# Antibody Fv variants against a fungal TUDOR domain protein

The target was the hypervirulence associated protein TUDOR domain-containing protein from Onygenales.

Target sequence: MPRRRPQTPTPPDLPDPPSGSEKKENYVAGDKVYFVLQGGIEWRTGSISNKTSSTLMAVVIDDETEAEENIRTEYIRLRKP

Starting Fv, numbered sequentially along each chain: VH: QVQLQESGPGLVKPSETLSLTCTVSGFSLKNLFIHWVRQAPGKGLEWLGVISSRGNKVYNTPFTSRLTISVDTSKNQFSLKLSSVTAADTAVYYCARRELLAFLHWGQGTLVTVSS VL: EIVLTQSPDFQSVTPKEKVTITCRASQSVLEFLHWYQQKPDQSPKLLIKHASKLESGIPSRFSGSGSGTDFTLTINSLEAEDAATYYCQQTFDFLNTFGQGTKLEIK

A model of the two together, with the target as the first chain:
Amino acid sequence: MPRRRPQTPTPPDLPDPPSGSEKKENYVAGDKVYFVLQGGIEWRTGSISNKTSSTLMAVVIDDETEAEENIRTEYIRLRKP
Amino acid sequence: QVQLQESGPGLVKPSETLSLTCTVSGFSLKNLFIHWVRQAPGKGLEWLGVISSRGNKVYNTPFTSRLTISVDTSKNQFSLKLSSVTAADTAVYYCARRELLAFLHWGQGTLVTVSS
Amino acid sequence: EIVLTQSPDFQSVTPKEKVTITCRASQSVLEFLHWYQQKPDQSPKLLIKHASKLESGIPSRFSGSGSGTDFTLTINSLEAEDAATYYCQQTFDFLNTFGQGTKLEIK
């Protein structure tokens, strides 16, 4: 019995994560991040708001809307100054 | 005010290339993603692909050999070319802006008829 | 590919009645499902995003619910202007897909 099905295919031709970014095991509120929106094809910037599930983090997007979206942790990287 | 406007020929001959342009205005090209969607007469919506203002793109699988999507940021224009068209490619073609996760802004659509 | 199946394909409805349209995904799309309304000769219009969030400017008679694979669009008191075709769309996958559409007519 498979332990887990793939939830999200890796989009083809996505750019590598931005330089100066790194994976983090446990993101916490306030972390500055790069992320890809679910079903998206590019890295954007934002801040971690909270953990919404074992695989999802709420991210406040750095744009005029400041919208909050749930993002899979595999599509998040810590942003360094 | 956000605006998207499709333009192109209304009639294309079979086996030729369909070419469309989506002109955008009223928003920043930063983090801009333009999707192409078509709708055959009496049929549902079919997603064709997406391109960012940086030129990164993904095509829907059936179209990978015939579809080219491109951007010219100096003209605020996004373009679609579909080669080797048949009657099955007759449709209204839309460009749409993905805002976060949904398509909030759509162009009015342009009908392209493939006929001899 | 994620297939979205809507039900029903078509429905003739009396004004002021409650209408329910369903969308079933072939695999979980979590909350990343959206609903659009399309009137004849018009472009689609976003109604509901993230399964249940009403878009600004959309009448409150529209609502959405569900998560995972089963989703519902509800119109609580149908008005004549609601005659249209309704589509669900998933953006869980980068290869977006739409449901086949549900056409509503007014009796």

Every structure and binding outcome described here was predicted by computation, not measured.

## The heavy-chain loops and the light-chain rim

The first variant combined heavy-chain S52R with light-chain F94M, and it weakened predicted affinity relative to the starting design. The serine, in CDR-H2, had hydrogen-bonded to target E42, while the phenylalanine, in CDR-L3, had rested against target T10, P11 and P12. Arginine can pair with glutamate, but it may have been too long for a site occupied by serine. The variant could not be placed reliably on the target, so its new contacts were unknown.

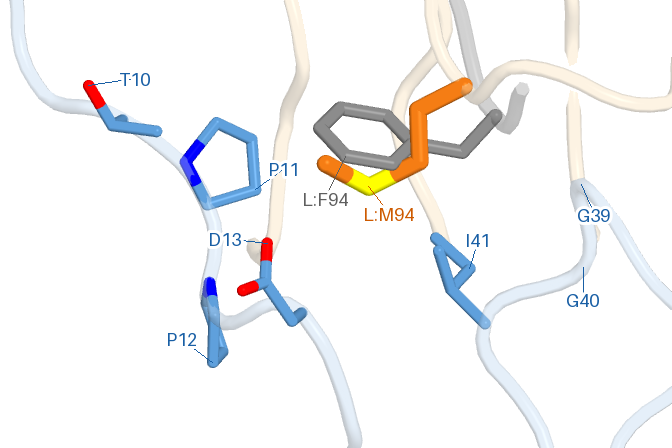
Light-chain F94M, with the old side chain in gray, the new one in orange, and target T10 to D13 and G39 to I41 in blue. The close-ups each come from a single predicted structure, whose polar contacts are dashed; the text follows the consensus of the predictions, so the two can differ.

Heavy-chain R54Y was modeled next with light-chain F94P, and the pair appeared to impair binding. The arginine had only grazed target E42, although tyrosine removed a positive charge near that acid. Proline replaced the ring beside target T10 to P12 and would also have constrained the CDR-L3 backbone. No dependable complex emerged to show which change mattered.

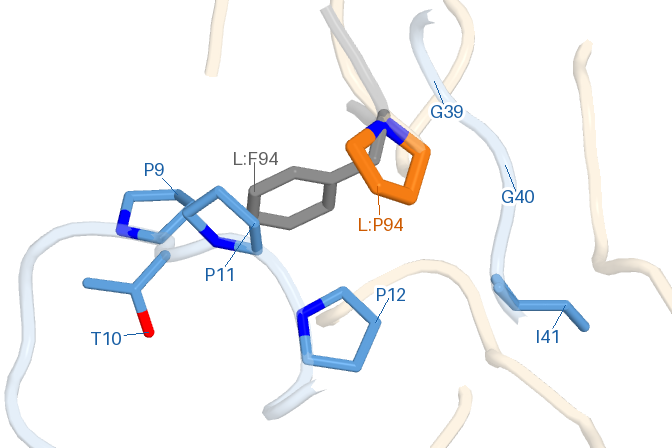
Light-chain F94P beside target P9 to P12 and G39 to I41.

A variant carrying heavy-chain L100N and light-chain E31Y was built from the running best, still the starting design, and was predicted to be the weaker binder. The leucine had lain against target A67 and E69, and the glutamate had hydrogen-bonded to target N70. Asparagine offers less nonpolar surface than leucine, a plausible cost, but the binding geometry was uncertain and the substitutions were not separated.

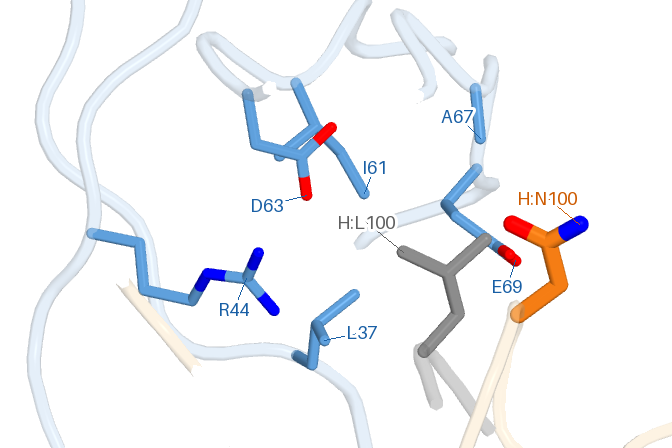
Heavy-chain L100N among target L37, R44, I61, D63, A67 and E69.

Light-chain T91H, on its own, was computed to be unfavorable for binding. The threonine had made only glancing contact with target Q38 and G39. A larger imidazole ring may have been hard to accommodate among the starting design's side chains, though there was no trustworthy model of the complex to confirm this.

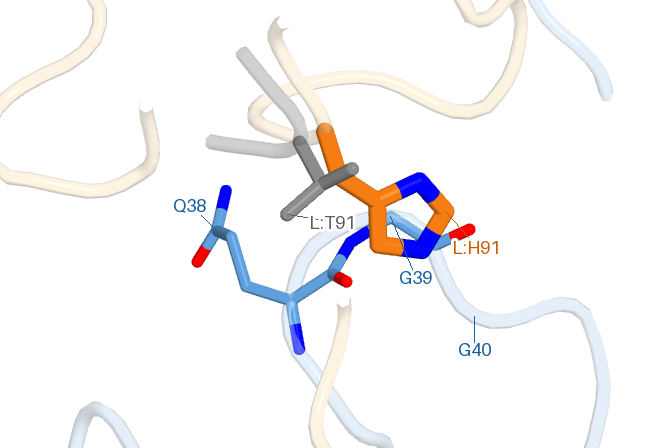
Light-chain T91H next to target Q38, G39 and G40.

Light-chain T91S also lowered predicted affinity. Serine kept the hydroxyl and gave up only a methyl group, yet the Fv no longer found a convincing position on the target. The threonine's faint contacts did not explain this; its branched shape may have helped support CDR-L3.

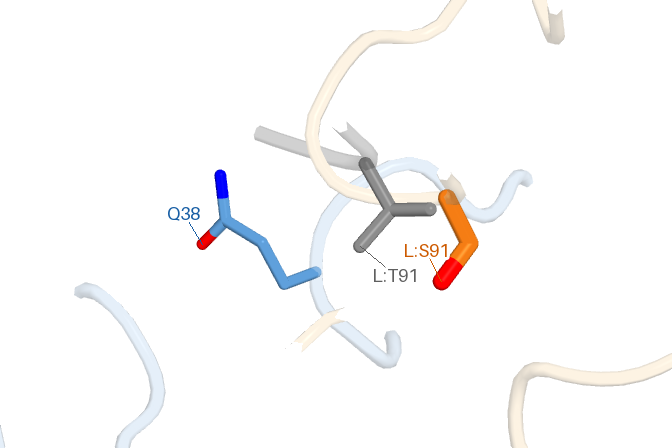
Light-chain T91S next to target Q38.

When heavy-chain L101T and light-chain F94D were modeled together, binding appeared to suffer. The leucine had nestled against target L37, Q38 and E69, and the phenylalanine against target T10 to P12. Both gave way to smaller, more polar residues. Lost nonpolar contact was one possible cause and the added negative charge another, but the bound arrangement remained unresolved.

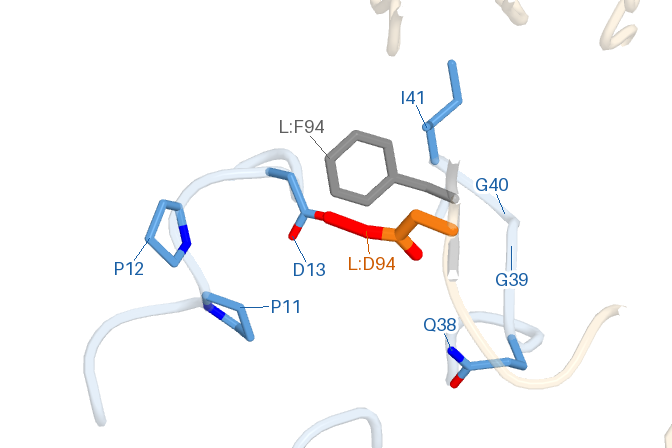
Light-chain F94D with target P11 to D13 and Q38 to I41.

The variant with heavy-chain E99N and light-chain F32E was expected to bind less well than the running best. Heavy-chain E99 had no consistent partner on the target, whereas the light-chain F32 ring had covered target Q38 and N70. That made loss of the ring the likelier cause, although no credible complex was obtained and an indirect effect through CDR-H3 remained possible.

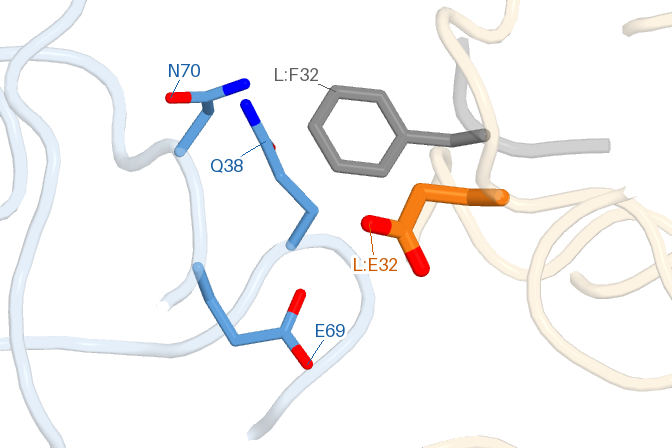
Light-chain F32E facing target Q38, E69 and N70.

Heavy-chain S52K with heavy-chain N56I was unfavorable in the binding prediction. Both original side chains had hydrogen-bonded to target E42. Isoleucine cannot make such a bond, and lysine carries its donor much farther from the backbone than serine does. The new contacts could not be established, but this result and that of heavy-chain S52R were consistent with position 52 needing a short donor more than a positive charge.

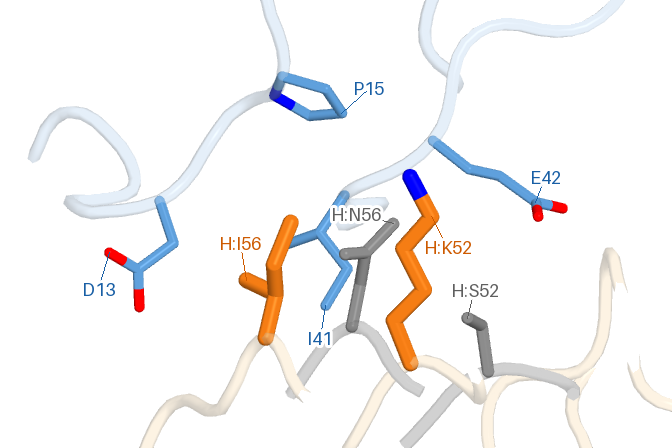
Heavy-chain S52K and N56I near target D13, P15, I41 and E42.

Heavy-chain L100F, made alone, reduced predicted affinity and left the Fv without a well-defined placement. Phenylalanine preserved the hydrophobic character of the leucine that had met target A67 and E69. The inference was that hydrophobicity alone did not suffice, and that a broad, rigid ring fitted this surface less well than a branched aliphatic chain.

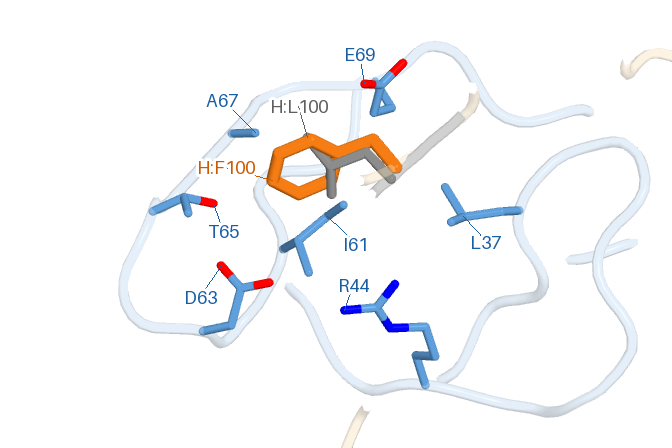
Heavy-chain L100F among target residues including L37, R44, I61, A67 and E69.

## Around target Q38 to R44

Heavy-chain V50L was modeled together with light-chain T91H, and binding appeared essentially unaffected. The leucine kept the valine's contact with target I41, and the histidine settled against target Q38, while heavy-chain R98 lost its hydrogen bond to the backbone of target G39. Because light-chain T91H alone had fared worse, the leucine seemed to compensate for it, by a route the contacts did not reveal. Neither substitution was carried forward.

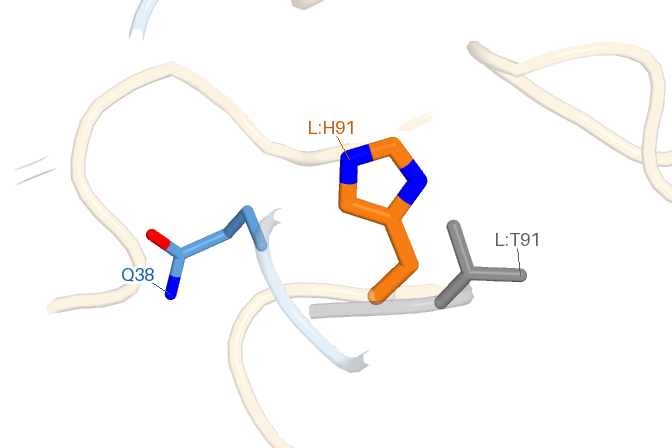
Light-chain T91H shown with target Q38.

Heavy-chain F33E and light-chain D93S were then built into the running best, giving a far stronger predicted binder. The phenylalanine had leaned on target I41 and E42; the glutamate only brushed target G40, I41 and R44. Light-chain position 93 stayed in marginal contact with target G39. Elsewhere, the backbone of heavy-chain N31 gained a hydrogen bond to target R44, light-chain F94 gained contact with target D13 and I41, and light-chain E31 lost its bond to target N70.

An acid near target R44 may have improved charge complementarity, and removing the light-chain aspartate may have suited a target surface rich in acids. Neither substitution could be credited alone. Both were carried forward in the new running best.

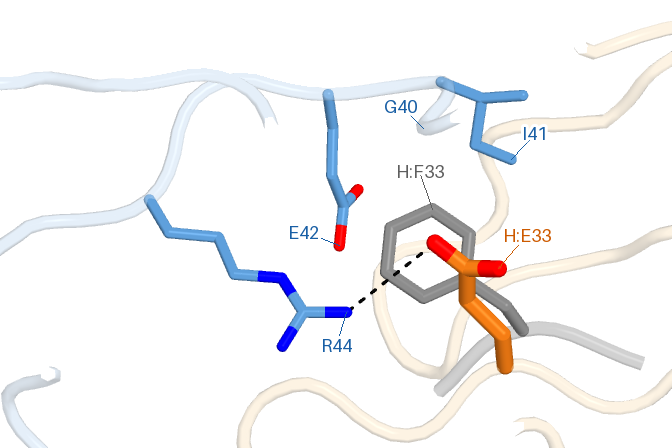
Heavy-chain F33E beside target G40, I41, E42 and R44.

Heavy-chain N31Q with heavy-chain K57W was predicted to be unfavorable for binding. The glutamine still lay against target R44 and hydrogen-bonded to it, but the bond was no longer the one made by the asparagine's backbone. The lysine had skimmed target I41, whereas the tryptophan met target R3, R4 and R5. That N-terminal stretch is probably flexible, so contact with it may have offered little, though either substitution could have caused the decline.

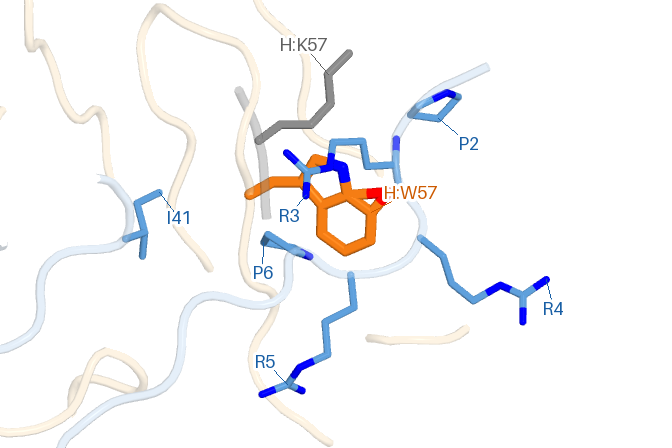
Heavy-chain K57W with target P2 to P6 and I41.

## CDR-H3 and CDR-L3 at the target's glycine loop

Heavy-chain N56S together with heavy-chain R98G weakened predicted affinity. In the running best, the asparagine had been only loosely associated with target I41 and E42, and the serine formed a hydrogen bond to that glutamate. Glycine, however, removed the arginine's hydrogen bonds to the backbone of target Q38 and G39. Light-chain F94 exchanged target D13 and I41 for P11, while heavy-chain L101 regained target L37 and light-chain E31 regained its bond to target N70. The missing arginine probably outweighed these gains.

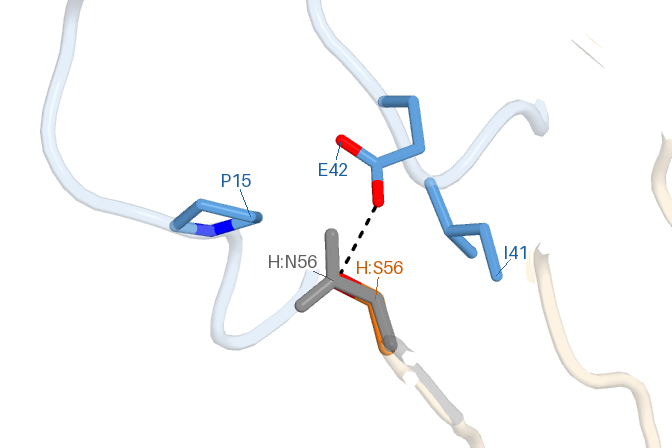
Heavy-chain N56S near target P15, I41 and E42, with the old binder superimposed on the new pose.

The next model contained heavy-chain S28K and light-chain F92N, which appeared to impair binding. Heavy-chain position 28 had no lasting target contact before or after. The light-chain asparagine kept the backbone hydrogen bond to target Q38 but replaced the ring's close contact with a side-chain hydrogen bond. Light-chain E31 recovered its bond to target N70, and heavy-chain N31 lost its backbone bond to target R44. An added hydrogen bond, which must compete with water, may have been poor compensation for the aromatic surface.

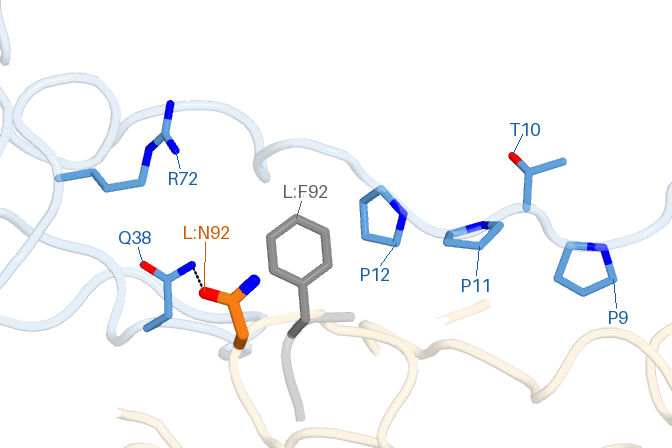
Light-chain F92N with target P9 to P12, Q38 and R72.

The heavy-chain R98S variant was built from the running best and was computed to be the weaker binder. Serine made no stable contact, the bonds to the backbone of target Q38 and G39 disappeared, and the Fv shifted. Heavy-chain N56 now reached target P15 and the backbone of I41, and heavy-chain L101 met target L37, but light-chain F94 left target D13, G39 and I41. This single substitution suggested that the arginine held the Fv in register on the loop.

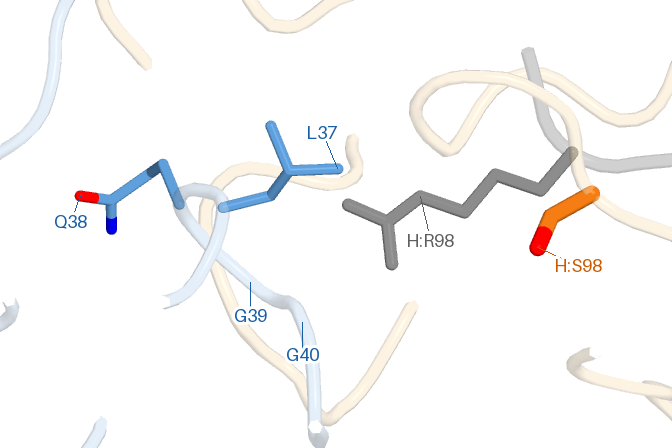
Heavy-chain R98S opposite target L37 to G40.

Light-chain F94K was favorable for predicted binding and was carried forward into the running best. The phenylalanine had pressed against target D13, G39 and I41, whereas the lysine made only light contact with target G39, G40 and I41. Direct contacts therefore did not explain the gain. A flexible, positive side chain may have suited the neighborhood of acidic target D13, although no salt bridge was seen. The ring was evidently dispensable here, a reason not to blame the earlier paired results on its loss alone.

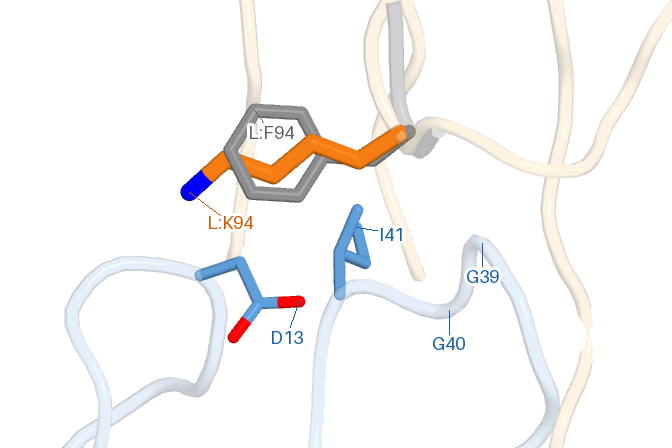
Light-chain F94K near target D13, G39, G40 and I41.

Heavy-chain R98L sharply weakened predicted affinity. Leucine found a nonpolar contact with target L37, but its side chain could not donate hydrogen bonds to the backbone of target Q38 and G39. The Fv moved, bringing heavy-chain E33 against target G40 and into a bond with the I41 backbone, and heavy-chain S52 against target I41. Hydrogen bonds were lost from heavy-chain K30 to the target D62 backbone, from heavy-chain N31 to target D63, and from heavy-chain R54 to the target W43 backbone. As with glycine and serine, the likely deficit was the arginine's long reach and its hydrogen-bond donors.

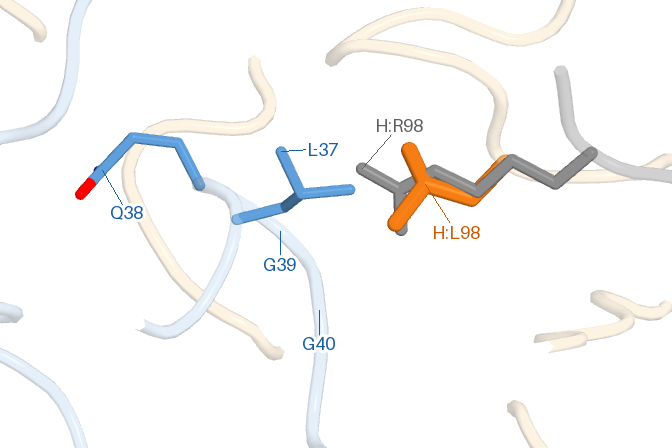
Heavy-chain R98L opposite target L37 to G40.

## The whole interface

The best design overall carried heavy-chain F33E with light-chain D93S and F94K. It was predicted to bind far better than the start, with moderate confidence in the modeled interface.

Final sequence: VH: QVQLQESGPGLVKPSETLSLTCTVSGFSLKNLEIHWVRQAPGKGLEWLGVISSRGNKVYNTPFTSRLTISVDTSKNQFSLKLSSVTAADTAVYYCARRELLAFLHWGQGTLVTVSS VL: EIVLTQSPDFQSVTPKEKVTITCRASQSVLEFLHWYQQKPDQSPKLLIKHASKLESGIPSRFSGSGSGTDFTLTINSLEAEDAATYYCQQTFSKLNTFGQGTKLEIK

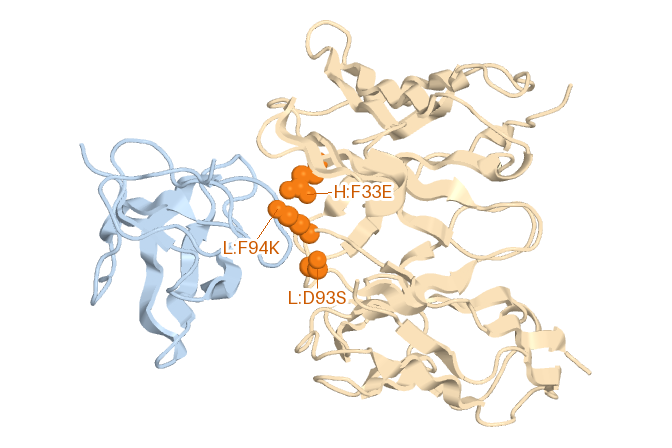
The final complex, with the target in pale blue, the binder in pale orange, and side chains that differ from the start as orange spheres.

The predictions favored a binder that gripped target Q38 to R44. The clearest requirement was arginine at heavy-chain 98, bonded to the backbone of target Q38 and G39. Aromatic rings at light-chain 32 and 92 lay against target Q38, and the backbone of light-chain F92 bonded to target Q38 and G39. Aliphatic side chains at heavy-chain 50 and 58 covered target I41, while leucine at heavy-chain 100 met target A67 and E69.

The favored polar contacts matched the target's charges. Target E42 received hydrogen bonds from the short heavy-chain S52 and N56 and formed a salt bridge with heavy-chain R54. In the final model, target R44 formed a salt bridge with heavy-chain E33 and bonded to the backbone of heavy-chain N31, while heavy-chain K30 and N31 extended the interface to target D62 and D63. At light-chain 94, lysine was preferred to phenylalanine.

The predictions argued most directly against replacing heavy-chain R98, putting phenylalanine at heavy-chain 100, or changing light-chain T91 alone to histidine or serine. Paired substitutions also suggested, less firmly, avoiding long basic side chains at heavy-chain 52 and polar replacements at heavy-chain 100 and 101 or light-chain 32 and 92.